# Substitutions in a nanobody designed against a Vibrio N-acetyltransferase

The target is an N-acetyltransferase from Vibrio, or possibly one domain of it. The site combines a helix face, nearby strands and a loop, and the binder is a 112-residue nanobody (VHH). All structures and outcomes described here are computed predictions, not experimental results.

Target sequence: MDILSAQKEDLFAIYKLENTLFGEHAYPQFFFRQAFDCWGESLLVAKEGKQVAGYILLTTSTNAHQYWIMSLAVDIQHRGKGIARSLLENVIAPLKLGSSVKLTVDPKNQPALSLYLSLGFKTLEEEAHYFGDEESRLVMELVK

Starting binder sequence: EVQLVESGGGLVQAGGSLRLSCVASGIDIEDDLMAWYRQPPGNERDWVATIVGDIKIYADSVKGRFTVSRDNAKNTLYLQMNSLEPEDTATYYCWDAKNNIWGQGTLVTVSS

Predicted starting complex, target first:
Amino acid sequence: MDILSAQKEDLFAIYKLENTLFGEHAYPQFFFRQAFDCWGESLLVAKEGKQVAGYILLTTSTNAHQYWIMSLAVDIQHRGKGIARSLLENVIAPLKLGSSVKLTVDPKNQPALSLYLSLGFKTLEEEAHYFGDEESRLVMELVK
Amino acid sequence: EVQLVESGGGLVQAGGSLRLSCVASGIDIEDDLMAWYRQPPGNERDWVATIVGDIKIYADSVKGRFTVSRDNAKNTLYLQMNSLEPEDTATYYCWDAKNNIWGQGTLVTVSS
Repeated sequence: MDILSAQKEDLFAIYKLENTLFGEHAYPQFFFRQAFDCWGESLLVAKEGKQVAGYILLTTSTNAHQYWIMSLAVDIQHRGKGIARSLLENVIAPLKLGSSVKLTVDPKNQPALSLYLSLGFKTLEEEAHYFGDEESRLVMELVK
Repeated sequence: EVQLVESGGGLVQAGGSLRLSCVASGIDIEDDLMAWYRQPPGNERDWVATIVGDIKIYADSVKGRFTVSRDNAKNTLYLQMNSLEPEDTATYYCWDAKNNIWGQGTLVTVSS
């Protein structure tokens, strides 16, 4: 299992994984080309051979040294192997000490919550309509 | 050894109330993200409520009827269940997210 920066040829597999796991909440296909052009060094894939087993997207914000994890996805058949943790650790490792890394998570997503907390993420707040829907999201932050 | 132990379940008439407890040992649950889940007979485990710090979030089906709370001195998580309905019949589980541990559950049966 290799953690690598995404290549252009990986983008369709990333989209397919995103769409399979998130359905109607998935980012559209064109978003991944834009993410590649804007944040290519922090769009990482976990690969087993030619297969994309997972991906993570870390983006910059308008605040210096503040970043957002926009998505983290691991293929169902590859879960339980520490891939999500490896993706998180690898995307955060090159950041300057003191950097803020934020994400949102569904309070019902117990595997994600457990993982983020084990890495030192802390819950900052709840947002009831973060994505314009009626379901709450927790905003979590890791300070490196 | 880290453990969560639920208690307070039982048989109650519709409209009644119960208070569930989840006692933690081997960990300090102060400020931990904790949740209540329930598994109705023959069904999947459903989320009920989450507590972290002052934040309390409820499933729509229980909002206004259930209250989650924590007593740090007793290292205990609570679920106050009011206006119980037969649809609330389930085994109730507490969960500590940081340690990814579950209790063994306590059965609540709501009769009409």

Numbering is sequential along each chain and follows no antibody scheme. The target presents Pro107 and Lys108 in the loop, Gln110, Leu113, Ser114 and Leu117 on the helix, and Thr123, Leu124, Glu125, Glu126 and Leu138 in the strands. The binder's CDR2 loop lies mainly against the strands, while CDR1 and CDR3 meet the helix. Each step modifies the current lead, the best design so far, beginning with the starting binder.

Step 1. Assuming the binder acquires two substitutions, isoleucine 57 to histidine and asparagine 100 to tyrosine, the complex is predicted to be much less stable. In the current lead, CDR2 Ile57 rests against target Pro107, Glu126 and Leu138, and CDR3 Asn100 against target Ser114. The variant has no reliable binding geometry. Histidine may be too polar for a partly hydrophobic patch, or tyrosine too bulky for the helix face, but their effects cannot be separated. Neither is kept.

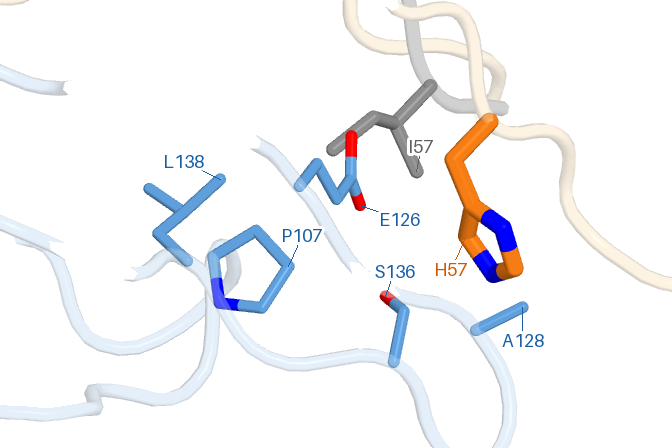
Binder isoleucine 57 to histidine, with the old side chain gray, the new one orange, and target residues including Pro107, Glu126 and Leu138 blue. Here and below, any dashes link polar atoms that lie close in one sampled model; the text goes by what most predictions agree on, which may be fewer bonds.

Step 2. Compared with the current lead, threonine 50 to serine gives far weaker predicted binding. CDR2 Thr50 only grazes target Pro107, yet the serine variant cannot be placed on the target with confidence. That marginal contact does not explain the loss, although the missing methyl group might support the binder's own structure. Thr50 stays.

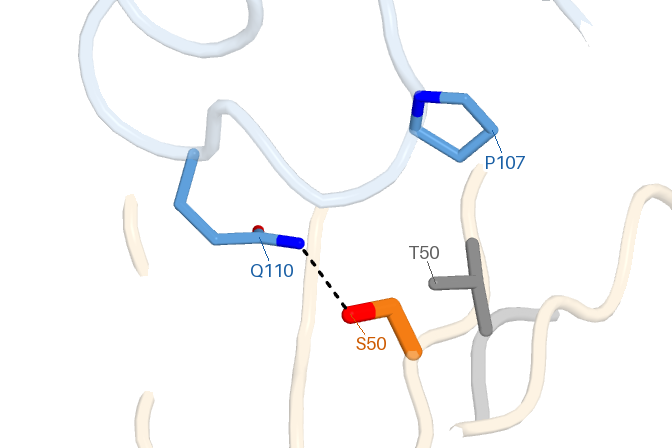
Binder threonine 50 to serine, with target Pro107 and Gln110.

Step 3. The modelled effect on binding of leucine 33 to alanine with isoleucine 55 to valine is strongly negative. CDR1 Leu33 originally meets target Leu113, and CDR2 Ile55 lies along target Glu125 and Glu126. Both substitutions shorten a hydrophobic side chain, and no dependable complex emerges. Loss of buried surface at either position is a plausible cause, and both are discarded.

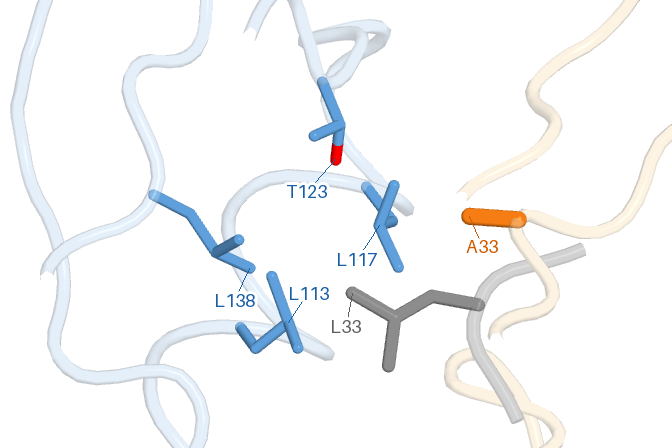
Binder leucine 33 to alanine, with target Leu113, Leu117, Thr123 and Leu138.

Step 4. With valine 52 changed to isoleucine, the complex is expected to be much less stable. CDR2 Val52 sits against target Thr123, whereas the variant's position on the target is uncertain. Isoleucine adds just one carbon, which suggests that there is little spare room beside this strand. Val52 is retained.

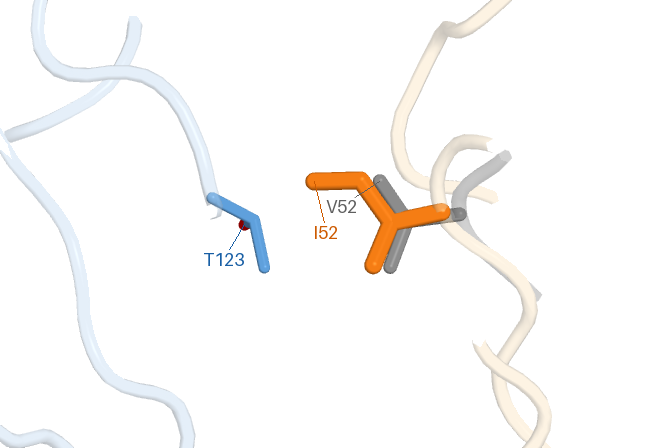
Binder valine 52 to isoleucine, with target Thr123.

Step 5. Against the current lead, isoleucine 57 to asparagine with asparagine 100 to leucine is predicted to bind far more weakly. The pair puts a polar amide where the binder meets target Pro107 and Leu138, and a hydrocarbon where it meets the polar target Ser114. Either mismatch could account for the lack of a well-defined complex. The current lead is unchanged.

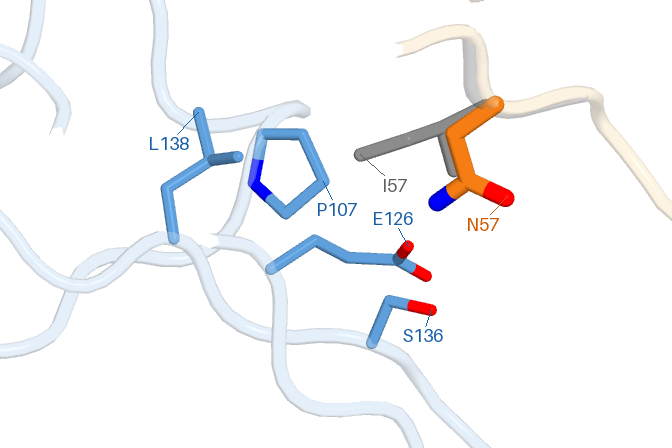
Binder isoleucine 57 to asparagine, overlaid on the earlier design's pose, with target Pro107, Glu126 and Leu138.

Step 6. Valine 52 to isoleucine with alanine 97 to valine has a large negative effect on computed binding. In the current lead, Val52 contacts target Thr123, and the backbone of CDR3 Ala97 hydrogen bonds to target Ser114. The variant's contacts cannot be assigned reliably. Because Ile52 alone causes a large loss, this step says little about Val97. Both are dropped.

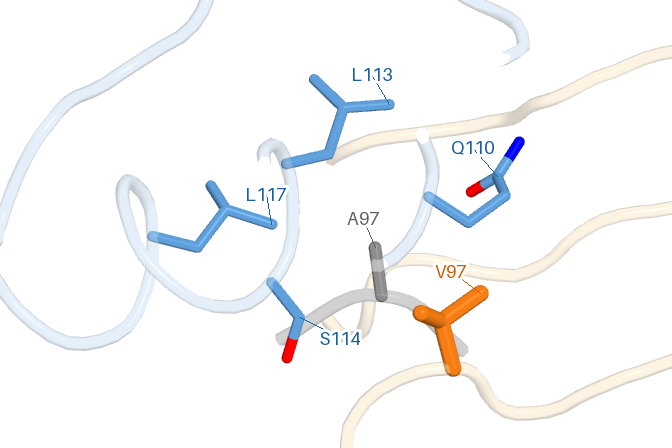
Binder alanine 97 to valine, with target Gln110, Leu113, Ser114 and Leu117.

Step 7. If the binder takes on threonine 50 to arginine and isoleucine 55 to valine, the modelled complex is far less stable. A long, charged side chain replaces one that skims target Pro107, while the side chain along target Glu125 and Glu126 shrinks. No convincing arrangement results, perhaps through crowding, reduced packing or both. Neither substitution is adopted.

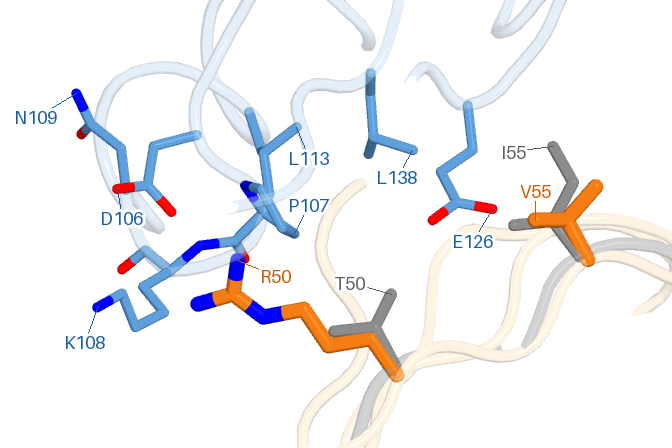
Binder threonine 50 to arginine and isoleucine 55 to valine, overlaid on the earlier pose, with target Pro107, Lys108 and Glu126.

Step 8. Isoleucine 55 to valine alone gives much weaker predicted binding than the current lead. Removing one carbon beside target Glu125 and Glu126 is enough to leave the docking uncertain, so it could also account for steps 3 and 7. Glutamate has a nonpolar stem below its charge, and isoleucine may cover this better than valine does. Ile55 stays.

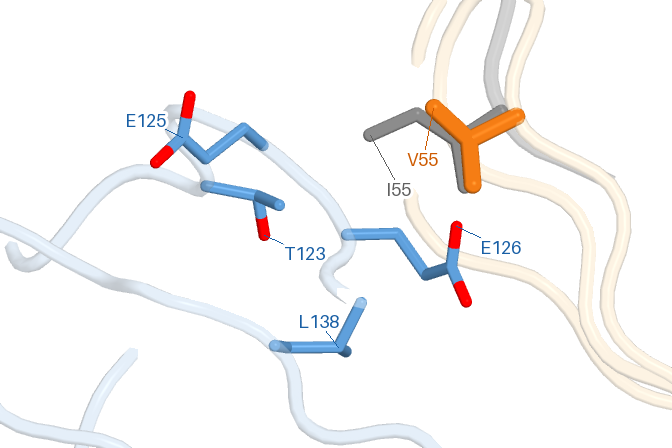
Binder isoleucine 55 to valine, with target Thr123, Glu125, Glu126 and Leu138.

Step 9. The predicted effect on binding of threonine 50 to serine with isoleucine 57 to phenylalanine is strongly negative. Phenylalanine keeps a hydrophobic group at the position facing target Pro107 and Leu138, but the variant finds no trustworthy fit. The ring may be too large, although Ser50 alone suffices for a large loss. The pair is set aside.

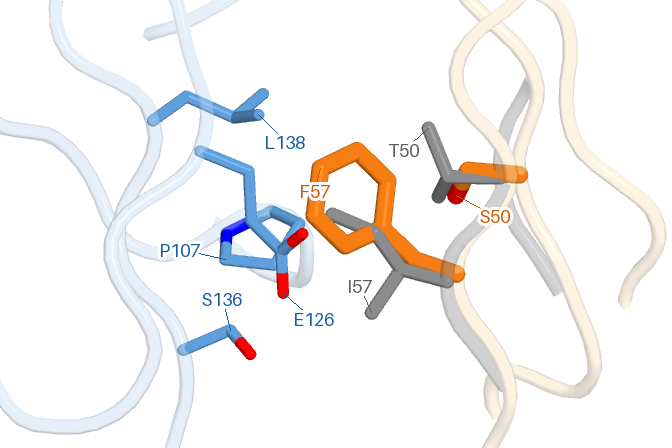
Binder threonine 50 to serine and isoleucine 57 to phenylalanine, overlaid on the earlier pose, with target Pro107, Glu126 and Leu138.

Step 10. Assuming isoleucine 55 changes to asparagine and isoleucine 57 to leucine, the complex is predicted to be much less stable. The two isoleucines together cover target Pro107, Glu125, Glu126 and Leu138, and without them the binder has no clear placement. Added polarity at 55 or altered branching at 57 may disrupt this packing. Both isoleucines remain.

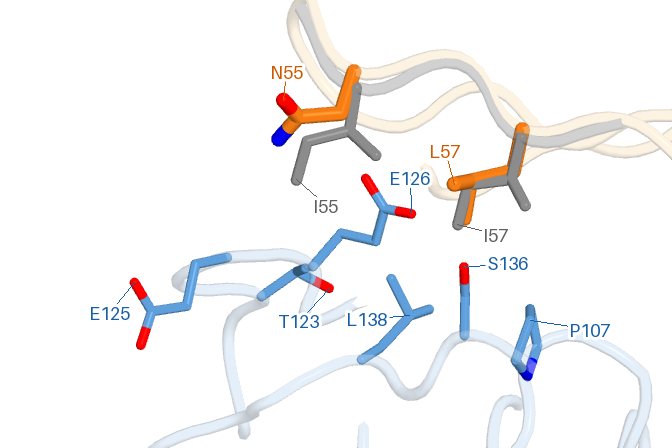
Binder isoleucine 55 to asparagine and isoleucine 57 to leucine, overlaid on the earlier pose, with target Pro107, Glu125, Glu126 and Leu138.

Step 11. Relative to the current lead, isoleucine 55 to glutamate gives far weaker computed binding. It introduces a negative charge at the position next to target Glu125 and Glu126, and the interface is left unresolved. Repulsion may contribute, but neutral valine also fares badly, so loss of isoleucine's particular fit is the likelier common cause. The substitution is rejected.

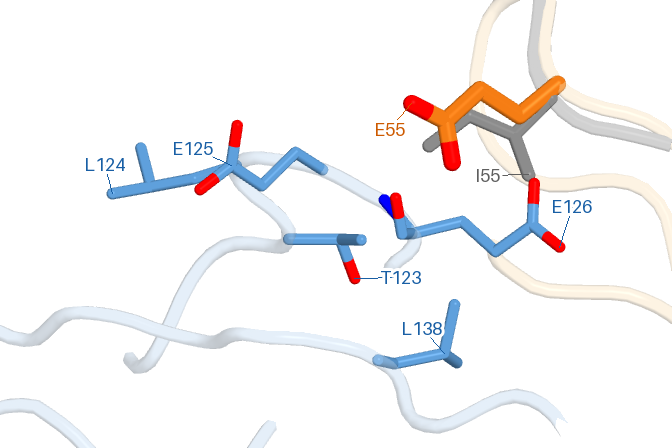
Binder isoleucine 55 to glutamate, overlaid on the earlier pose, with target Thr123, Glu125 and Glu126.

Step 12. The predicted effect on binding of lysine 98 to asparagine is strongly positive. This CDR3 residue rests against target Leu117 both before and after. Nearby, binder Ala97 loses its backbone hydrogen bond to target Ser114, and binder Asn100 loses its close packing with the same serine. The contacts therefore do not explain the gain, though a shorter, uncharged side chain may be easier to accommodate beside a leucine. The Asn98 variant becomes the current lead.

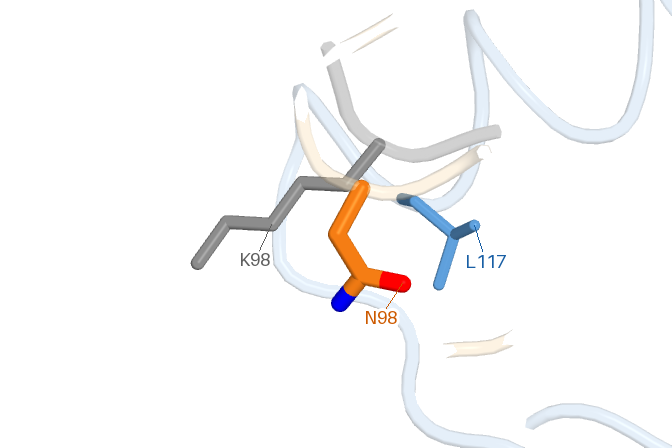
Binder lysine 98 to asparagine, with target Leu117.

Step 13. With isoleucine 57 changed to leucine and asparagine 100 to aspartate, the complex is expected to be far less stable than that of the current lead. Leucine reshapes the side chain facing target Pro107 and Leu138, and aspartate adds charge where Asn100 now only brushes target Gln110 and Ser114. The variant cannot be docked reliably. Leu57 appears in a second large loss, but again with a partner, so its role is unproven. Neither is kept.

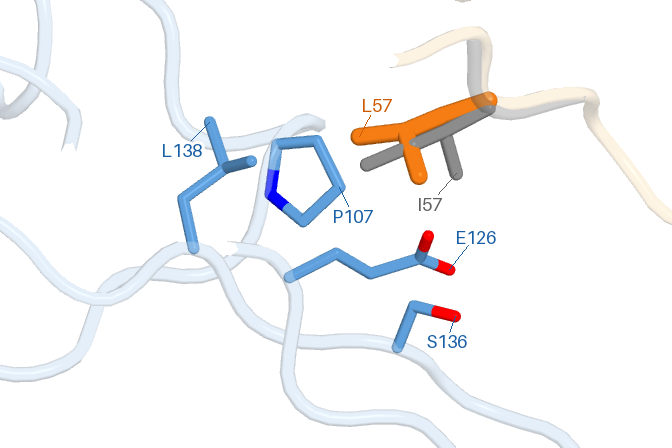
Binder isoleucine 57 to leucine, overlaid on the earlier pose, with target Pro107, Glu126 and Leu138.

Step 14. Lysine 56 to arginine with asparagine 98 to glycine gives weaker predicted binding than the current lead. CDR2 Lys56 lightly touches target Glu126, whereas Arg56 makes no consistent contact. Gly98 keeps only a trace of the packing that Asn98 makes with target Leu117. Losing that side chain is a plausible cause, though arginine may contribute. Lys56 and Asn98 stay.

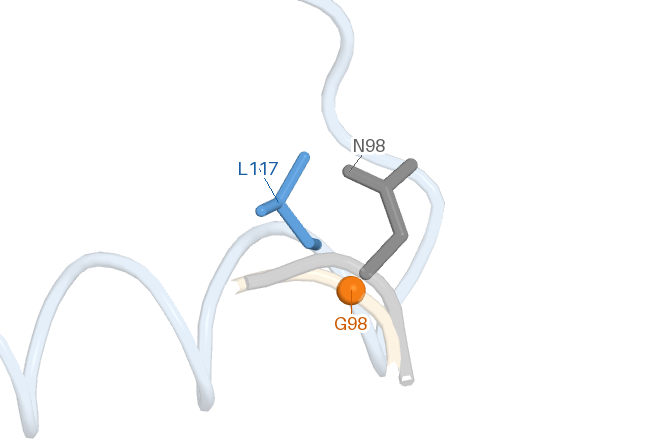
Binder asparagine 98 to glycine, with target Leu117.

Step 15. The modelled effect on binding of glycine 53 to asparagine with alanine 97 to glycine is positive. CDR2 Gly53 has no persistent target contact, but Asn53 hydrogen bonds to the backbone of target Thr123. Position 97 remains in light contact with target Ser114 and Leu117, while binder Trp95 gains packing against Ser114. An amide suits the exposed backbone of a strand, and glycine may let CDR3 settle against the helix, but neither effect is isolated. Both substitutions are carried forward.

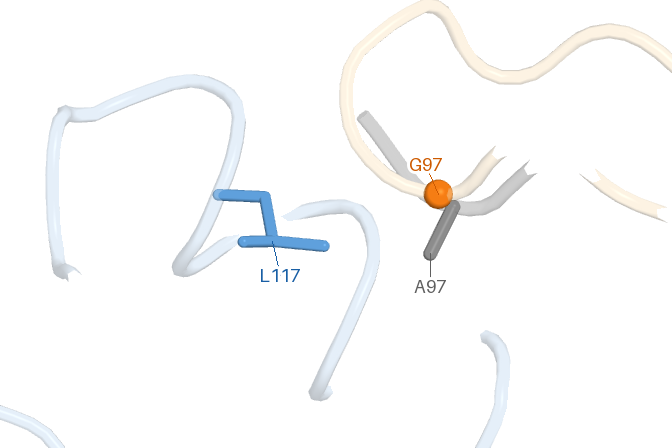
Binder alanine 97 to glycine, with target Leu117.

The best design overall carries Asn53, Gly97 and Asn98. It is predicted to bind far better than the starting binder, and its interface is modelled with confidence.

Final binder sequence: EVQLVESGGGLVQAGGSLRLSCVASGIDIEDDLMAWYRQPPGNERDWVATIVNDIKIYADSVKGRFTVSRDNAKNTLYLQMNSLEPEDTATYYCWDGNNNIWGQGTLVTVSS

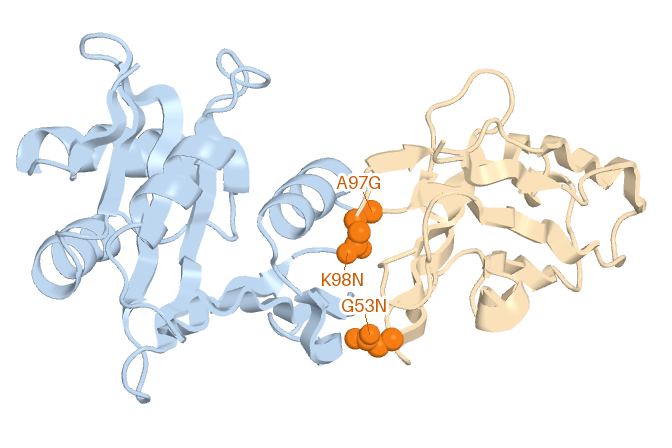
The whole final complex, with the target pale blue, the binder pale orange and the side chains that differ from the start as orange spheres.

On the strand side of this target, the predictions favor closely fitted, beta-branched hydrophobic residues in CDR2: Val52 against target Thr123, Ile55 against target Glu125, and Ile57 against target Pro107, Glu126 and Leu138. They also favor Asn53, which adds a hydrogen bond to the strand backbone, at least when paired with Gly97.

On the helix side, they favor the compact, neutral Asn98 over lysine beside target Leu117. Binder Trp95 covers target Gln110, Leu113 and Ser114, and binder Asn100 hydrogen bonds to Gln110. Framework aromatics complete the modelled interface, with Tyr37 and Trp102 against target Gln110, and Trp47 against target Pro107 and Lys108. No step tests any of these aromatic residues.

The clearest substitutions to avoid, each predicted to be very costly alone, are serine at binder position 50, isoleucine at 52, and valine or glutamate at 55. Every replacement of binder Leu33, Ile57 or Asn100 also accompanies a large predicted loss, but that evidence comes only from paired substitutions.